Researcher: The target is an HTH arsR-type domain-containing protein from Methanosarcinales: MCESETIEMILKNLTEMNEKLDKLIQLKTDINEKSNSEKVSLDVMTLISLPDHLRTTAATLFELGTATADSVAEVTQKERAVESNYLNQLVRMGHVRKQRTGRKVYFSIREN

The starting binder is an antibody Fv: VH: EVQLQQSGAELVRPGSSVKISCKGSGYDFIYLINNWVKQRPGQGLEWIGQIFPAAGDINYNGKFKGKATLTADKSSSTAYMQLSSLTSEDSAVYFCASQDDTDPRVIAFWGQGTSVTVSS VL: DIVLTQSPASLTVSLGQRATISCRASESVYDDDDDYLHWYQQKPGQPPKLLIYRASNLASGIPARFSGSGSRTDFTLTINPVEADDVATYYCQQSSSTPYTFGGGTKLEIK

The predicted pose of the binder on its target:
């Protein structure tokens, strides 16, 4: 492996790390903003209790209201299949409702 | 829990239109998919279509495209079905029905039905 | 369109006996790891009432003497023992694909 290829791999990894950090910072900001509100339909204690990988998905869905997995994935910049899996986990946990209209599947945050 | 209250019986002339309402209560109306089902006297059940108020998404049975028009009013928690160009074939009881919140492909809650009679 | 064929069209049984109603689909109703075939009871002048969902799950408030079985294209509703309150017409319905479709119905009567 030549020196140029090693440098390219390092730059790629650093870029990916920065993107992940930016997403974590945005999620943390979104959680703090919503947790500081008296008009919360997405409970702070629920968000804290979620596994890290589900927290971003839940916050994104809350901002979108009612959305498909594709719409959530466009915001989170993850694969559609990954977000679909996370959304269905949230459904099984009771935090998200799921509705199917023909070929489309819509998700929304379940109110407490 | 979920309750669906439909508008009353209609006696109408051929060629006219009728609009049936279905008011939902006891649940978040906009997050439940509303289905419409036709039943002719002494006959089986036929799915007309569905509307999801939260997304504005509508799916029709191809047999009812052009015959039925589905709408919903989120502020009044009411779904509507308009039937146009009525003929004797449209004389039936029409049901609105709601899919279950926790099991999205299961129709669990039904309105009482609206009888439409088309007579010359 | 998935066609659901119910048999028999009419069934007469004695109180306390078993009633068995069949529903055959023209295409598999299996999707997302489940069979989306449901059973409804309808009495004259009333809307349909959900009995069994996703082939074998008993709906809330329905007595355990109702049960469902089958998979893919072949399904069965069983009522055991049959009681007087069970006089009704029974429909299968699929929500595997749109348009949703119903079976032709089976009328249950008591001797």
């Amino acid at each position: 492996m030549c020196e140029s290829e090693t440098i390219e791999m390092i730059l790629k990894n650093l870029t990916e790390m920065n993107e992940k950090l930016d997403k974590l910072i945005q999620l943390k900001t979104d959680i703090n903003e919503k947790s500081n509100s008296e008009k919360v339909s997405l409970d702070v204690m629920t968000l804290i209790s979620l596994p890290d990988h589900l927290r971003t998905t839940a916050a994104t869905l809350f901002e979108l209201g009612t959305a498909t997995a594709d719409s959530v994935a466009e915001v989170t910049q993850k694969e559609r299949a990954v977000e679909s899996n996370y959304l269905n986990q949230l459904v099984r946990m009771g935090h998200v409702r799921k509705q199917r209209t023909g070929r489309k599947v819509y998700f929304s945050i379940r109110e407490n | 829990e979920v309750q669906l209250q439909q508008s009353g019986a209609e006696l109408v002339r051929p060629g006219s239109s009728v609009k049936i309402s279905c008011k939902g209560s006891g649940y978040d109306f906009i997050y439940l998919i509303n289905n419409w089902v036709k039943q002719r006297p002494g006959q089986g059940l036929e799915w007309i279509g569905q509307i999801f108020p939260a997304a504005g998404d509508i799916n029709y049975n191809g047999k009812f495209k052009g015959k039925a028009t589905l709408t919903a009013d989120k502020s009044s928690s009411t779904a509507y079905m308009q039937l146009s160009s009525l003929t004797s074939e449209d004389s039936a009881v029409y049901f609105c029905a709601s899919q279950d919140d926790t099991d999205p492909r299961v129709i669990a809650f039904w309105g009482q039905g609206t009888s439409v009679t088309v007579s010359s | 369109d998935i066609v659901l064929t119910q048999s028999p069209a009419s069934l007469t049984v004695s109180l306390g006996q078993r009633a068995t109603i069949s529903c055959r689909a023209s295409e598999s109703v299996y999707d997302d790891d489940d069979d989306y075939l449901h059973w409804y009871q309808q009495k004259p002048g009333q809307p349909p009432k959900l009995l069994i969902y996703r082939a074998s799950n008993l709906a809330s408030g329905i007595p355990a003497r109702f049960s469902g079985s089958g998979s893919r294209t072949d399904f069965t509703l069983t009522i055991n023992p049959v009681e007087a309150d069970d006089v009704a017409t029974y429909y299968c319905q699929q929500s595997s694909s749109t348009p949703y479709t119903f079976g032709g119905g089976t009328k249950l009567e008591i001797k």

What is the site like?

Modeller: All structures and outcomes here are computed, not measured. Numbering is sequential along each chain; binder residues carry VH or VL, and unprefixed residues are the target's. The site is rich in positive charge. Strands supply R97 through T101, K104, Y106 and S108, while loops add V40, T66, G102, R103 and R110. Each mutant is compared with the template, the best design so far.

Researcher: What does VH D101E/VL T98N do?

Modeller: It ranks about level, so the template stays. In CDR-H3, the longer glutamate keeps aspartate's salt bridges to R97 and R110. Either residue at VL 98 only grazes G102.

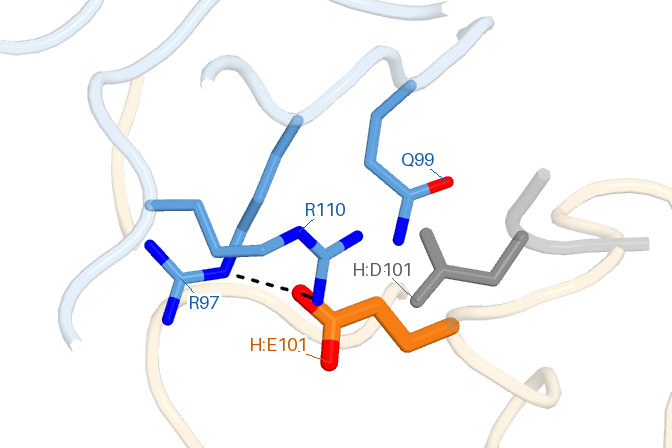
VH D101E near target R97, Q99 and R110, with the old side chain gray, the new one orange and target residues blue. The close-ups each come from a single predicted structure, whose polar contacts are dashed; the text goes by what most predictions agree on, which may be fewer bonds.

Researcher: And VH L32R/VH F52D?

Modeller: It ranks far lower. In CDR-H2, VH F52 rests against T66, Q99, T101 and Y106, whereas VH L32 hardly reaches Q99. The mutant has no reliable pose. Losing the ring is a plausible cause, but the mutations cannot be separated.

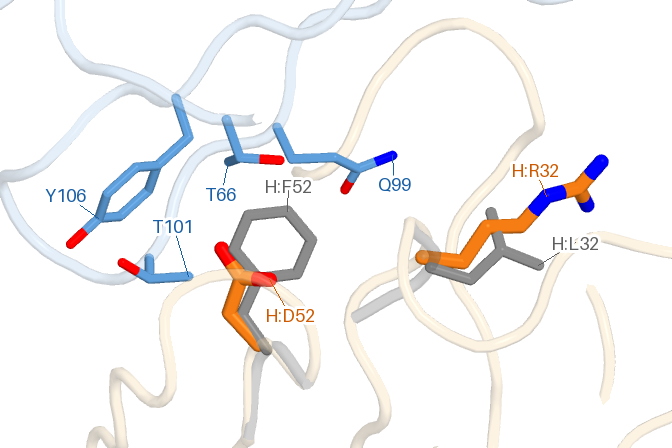
VH L32R/VH F52D laid onto the template's pose, near target T66, Q99, T101 and Y106.

Researcher: How does VH D101I fare?

Modeller: It underperforms in silico and cannot be placed with confidence. Isoleucine has no charge to pair with R97 and R110, which probably explains the drop.

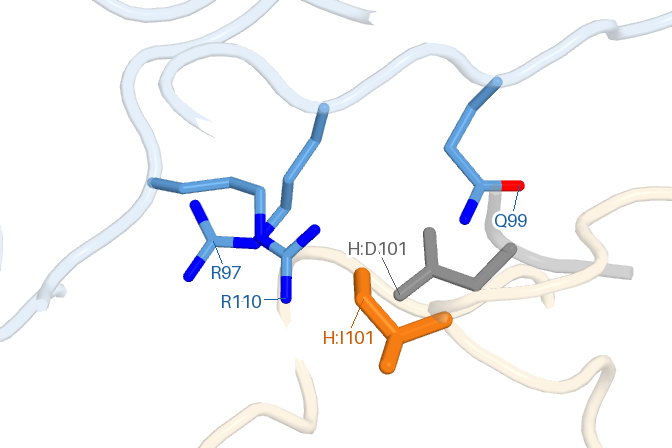
VH D101I with target R97, Q99 and R110.

Researcher: What about VH A55L?

Modeller: The calculation disfavors it. This CDR-H2 alanine sits against Y106. Branched leucine may fit poorly there, but its pose is too uncertain to tell.

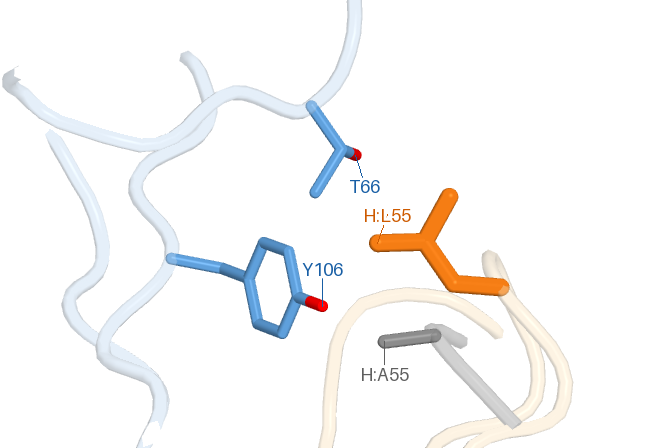
VH A55L beside target T66 and Y106.

Researcher: And VH R105Y?

Modeller: It ranks higher and becomes the template. The CDR-H3 arginine lies against R100, positive beside positive; tyrosine leans on K98 instead. Relief of that repulsion is the likely benefit. Elsewhere, VH Q99 gains hydrogen bonds to target Q99, although VH F52 and VH D57 lose contact with T101.

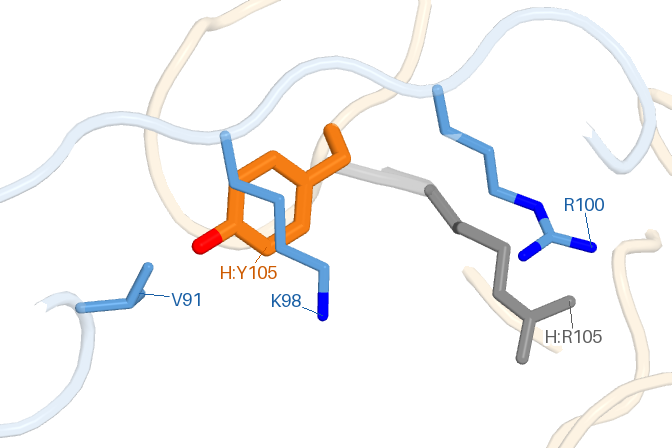
VH R105Y with target V91, K98 and R100.

Researcher: What happens with VH Y31S/VL S95L?

Modeller: It underperforms by a wide margin in silico. The CDR-H1 tyrosine covers V40, R97 and S108, while serine merely brushes R97 and Q99. VH Q99 also loses its hydrogen bonds to target Q99 and R100. VL 95 goes from marginal contact to nothing steady. I suspect the missing ring, though the leucine may contribute.

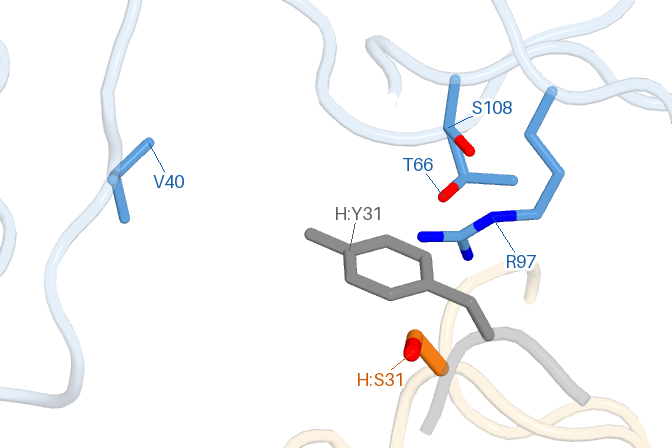
VH Y31S with target V40, T66, R97 and S108.

Researcher: How about VH F52Y/VL S97T?

Modeller: The ranking hardly moves, and neither is kept. Tyrosine preserves the ring's contacts with T66, Q99 and Y106, and VL 97 still just skims G102.

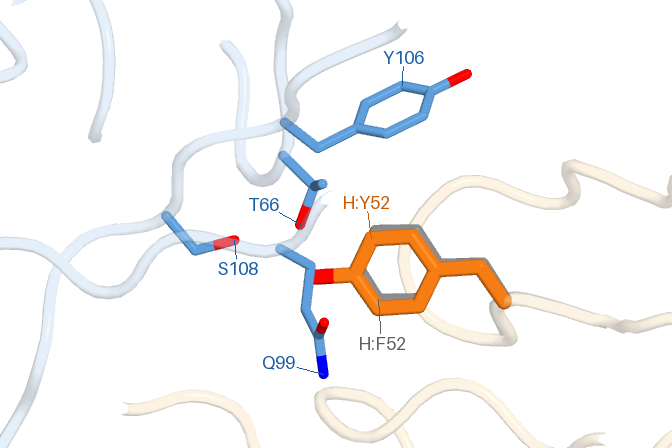
VH F52Y among target T66, Q99, Y106 and S108.

Researcher: What does VL S96D/VL S97D do?

Modeller: The calculation favors it, and both CDR-L3 mutations join the template. At VL 96, a hydrogen bond to R103 gives way to a salt bridge and a hydrogen bond between backbones. VL 97 remains at the edge of G102. Fuller engagement of R103 may explain the gain, but neither mutation is tested alone.

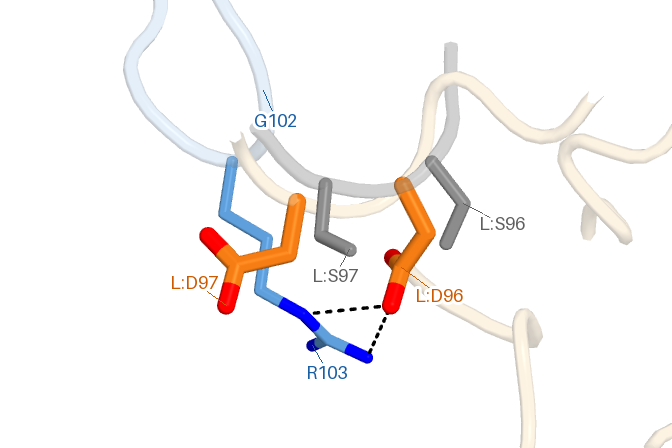
VL S96D/VL S97D near target G102 and R103.

Researcher: And VH I33T/VH Y105G?

Modeller: This mutant outperforms the template in silico and replaces it. In CDR-H1, isoleucine only presses against Q99 and T101. Threonine, similarly branched but bearing a hydroxyl, hydrogen-bonds to both and to the R100 backbone. Glycine gives up tyrosine's contact with K98, which VH P104 picks up. A polar residue seems to suit this polar strand, although glycine's flexibility could also help.

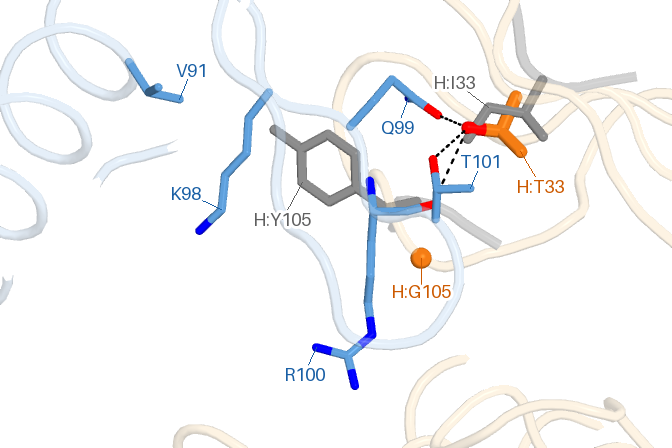
VH I33T/VH Y105G with target K98, Q99, R100 and T101.

Researcher: What about VH Y27R/VL D31E?

Modeller: It roughly ties, leaving the template unchanged. Neither residue at VH 27 contacts the target consistently. In CDR-L1, glutamate keeps the salt bridge to R100 and adds one to R103; the contacts do not explain why that brings no gain.

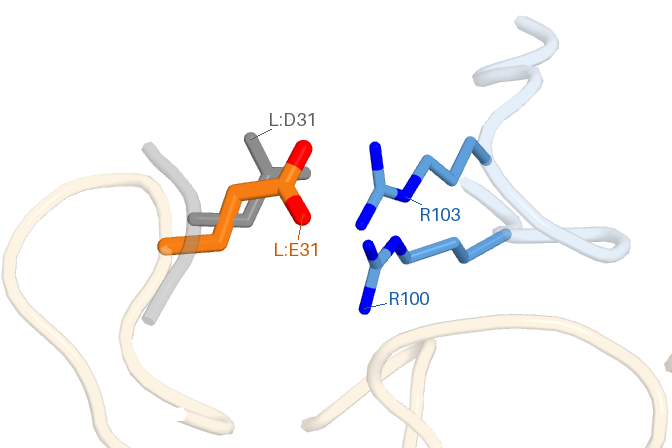
VL D31E with target R100 and R103.

Researcher: How does VH F52L fare?

Modeller: It ranks lower. Phenylalanine spans T66, Q99, T101 and Y106, but leucine retains only Y106. Being hydrophobic is apparently not enough without the broad, flat ring.

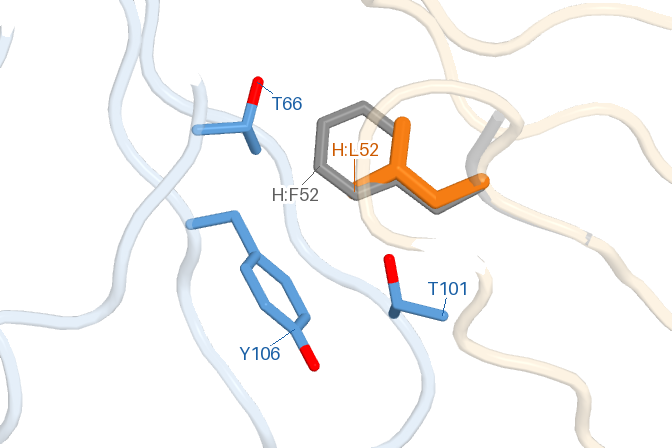
VH F52L near target T66, T101 and Y106, with the old binder laid onto the new pose.

Researcher: And VH A55K/VH D101H?

Modeller: It is disfavored by the calculation. Lysine keeps alanine's contact with Y106 and also reaches T66, hydrogen-bonding to its backbone. Histidine, mostly neutral, loses the salt bridges to R97 and R110. That loss probably dominates, in line with VH D101I, though lysine may carry its own cost.

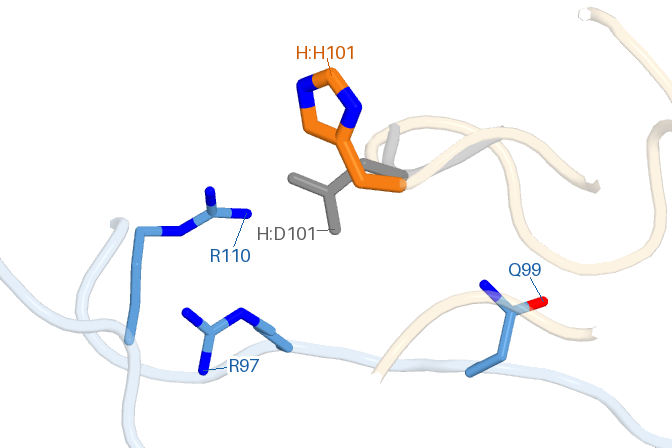
VH D101H near target R97, Q99 and R110.

Researcher: What happens with VH F52S?

Modeller: It ranks much lower. Of the ring's contacts, only a faint touch on Q99 remains, and the pose shifts. VH Y31 leaves R97 and S108 for R110 and E111, and VH T33 loses its hydrogen bond to T101. This suggests that the ring helps seat the neighboring loop too.

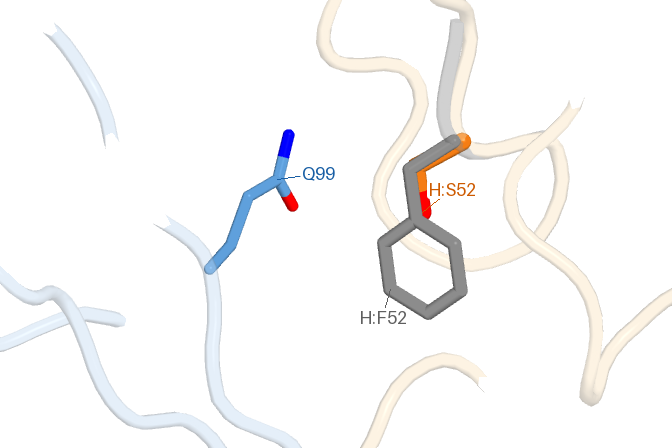
VH F52S near target Q99, with the old binder laid onto the new pose.

Researcher: How about VH D101E/VL D96F?

Modeller: It comes out about even, so the template stands. Glutamate again pairs with R97 and R110. At VL 96, phenylalanine loses aspartate's salt bridges to R100 and R103, but lies against R103 and keeps a backbone hydrogen bond to R100. Aromatic contact with arginine may substitute for charge pairing here.

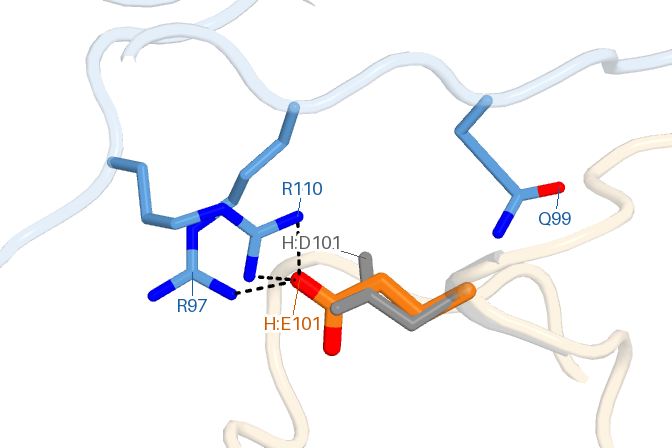
VH D101E beside target R97, Q99 and R110.

Researcher: And VH F52Y/VH A54N?

Modeller: It underperforms in silico. Tyrosine keeps Q99, T101 and Y106 but loses T66, where asparagine adds a hydrogen bond to the contact alanine makes. VH Y31 loses S108, and hydrogen bonds from VH T33 to T101 and VH Q50 to G102 disappear. Since tyrosine is tolerated in an earlier template, the asparagine or the combination is the likelier cause.

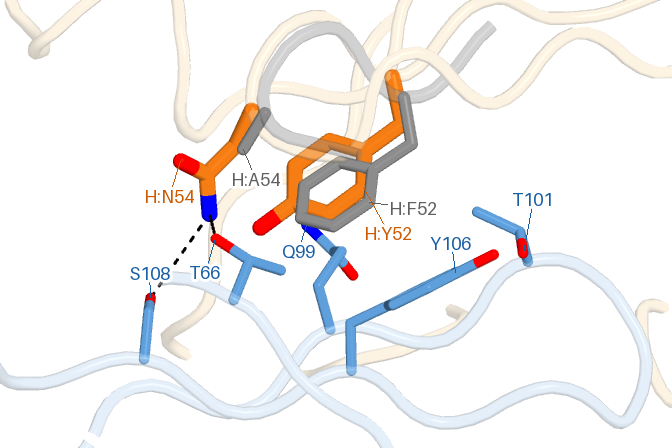
VH F52Y/VH A54N among target T66, Q99, T101, Y106 and S108.

Researcher: Which design is best overall?

Modeller: The one carrying VH I33T/VH R105G/VL S96D/VL S97D. It ranks far higher than the start, and its interface is confidently predicted: VH: EVQLQQSGAELVRPGSSVKISCKGSGYDFIYLTNNWVKQRPGQGLEWIGQIFPAAGDINYNGKFKGKATLTADKSSSTAYMQLSSLTSEDSAVYFCASQDDTDPGVIAFWGQGTSVTVSS VL: DIVLTQSPASLTVSLGQRATISCRASESVYDDDDDYLHWYQQKPGQPPKLLIYRASNLASGIPARFSGSGSRTDFTLTINPVEADDVATYYCQQSDDTPYTFGGGTKLEIK

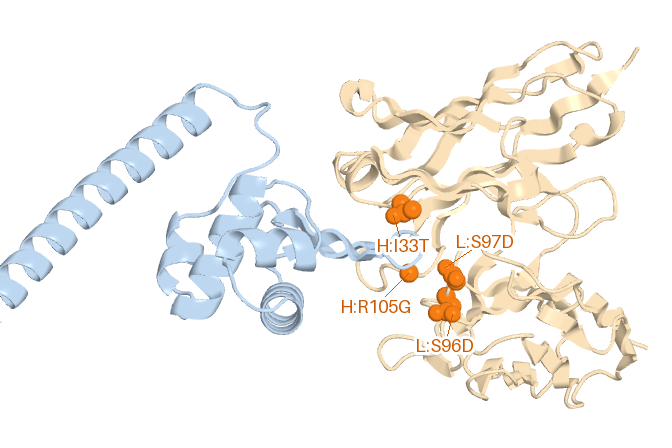
The final complex, with the target pale blue, the binder pale orange and side chains that differ from the start as orange spheres.

Researcher: What does this target want from a binder?

Modeller: The predictions favor an aromatic ring at VH 52 against T66, Q99, T101 and Y106, and an acid of either length at VH 101 for R97 and R110. On evidence from paired mutations, they also favor tyrosine at VH 31, threonine hydrogen-bonding to the strand from VH 33, and a VL 96 side chain that engages R103, whether aspartate or phenylalanine. Alanine remains the best-supported choice at VH 54 and VH 55.

For predicted binding, avoid removing the VH 52 ring, neutralizing VH 101, or placing a positive charge beside R100 at VH 105. Even on this basic surface, an extra salt bridge does not necessarily raise the ranking.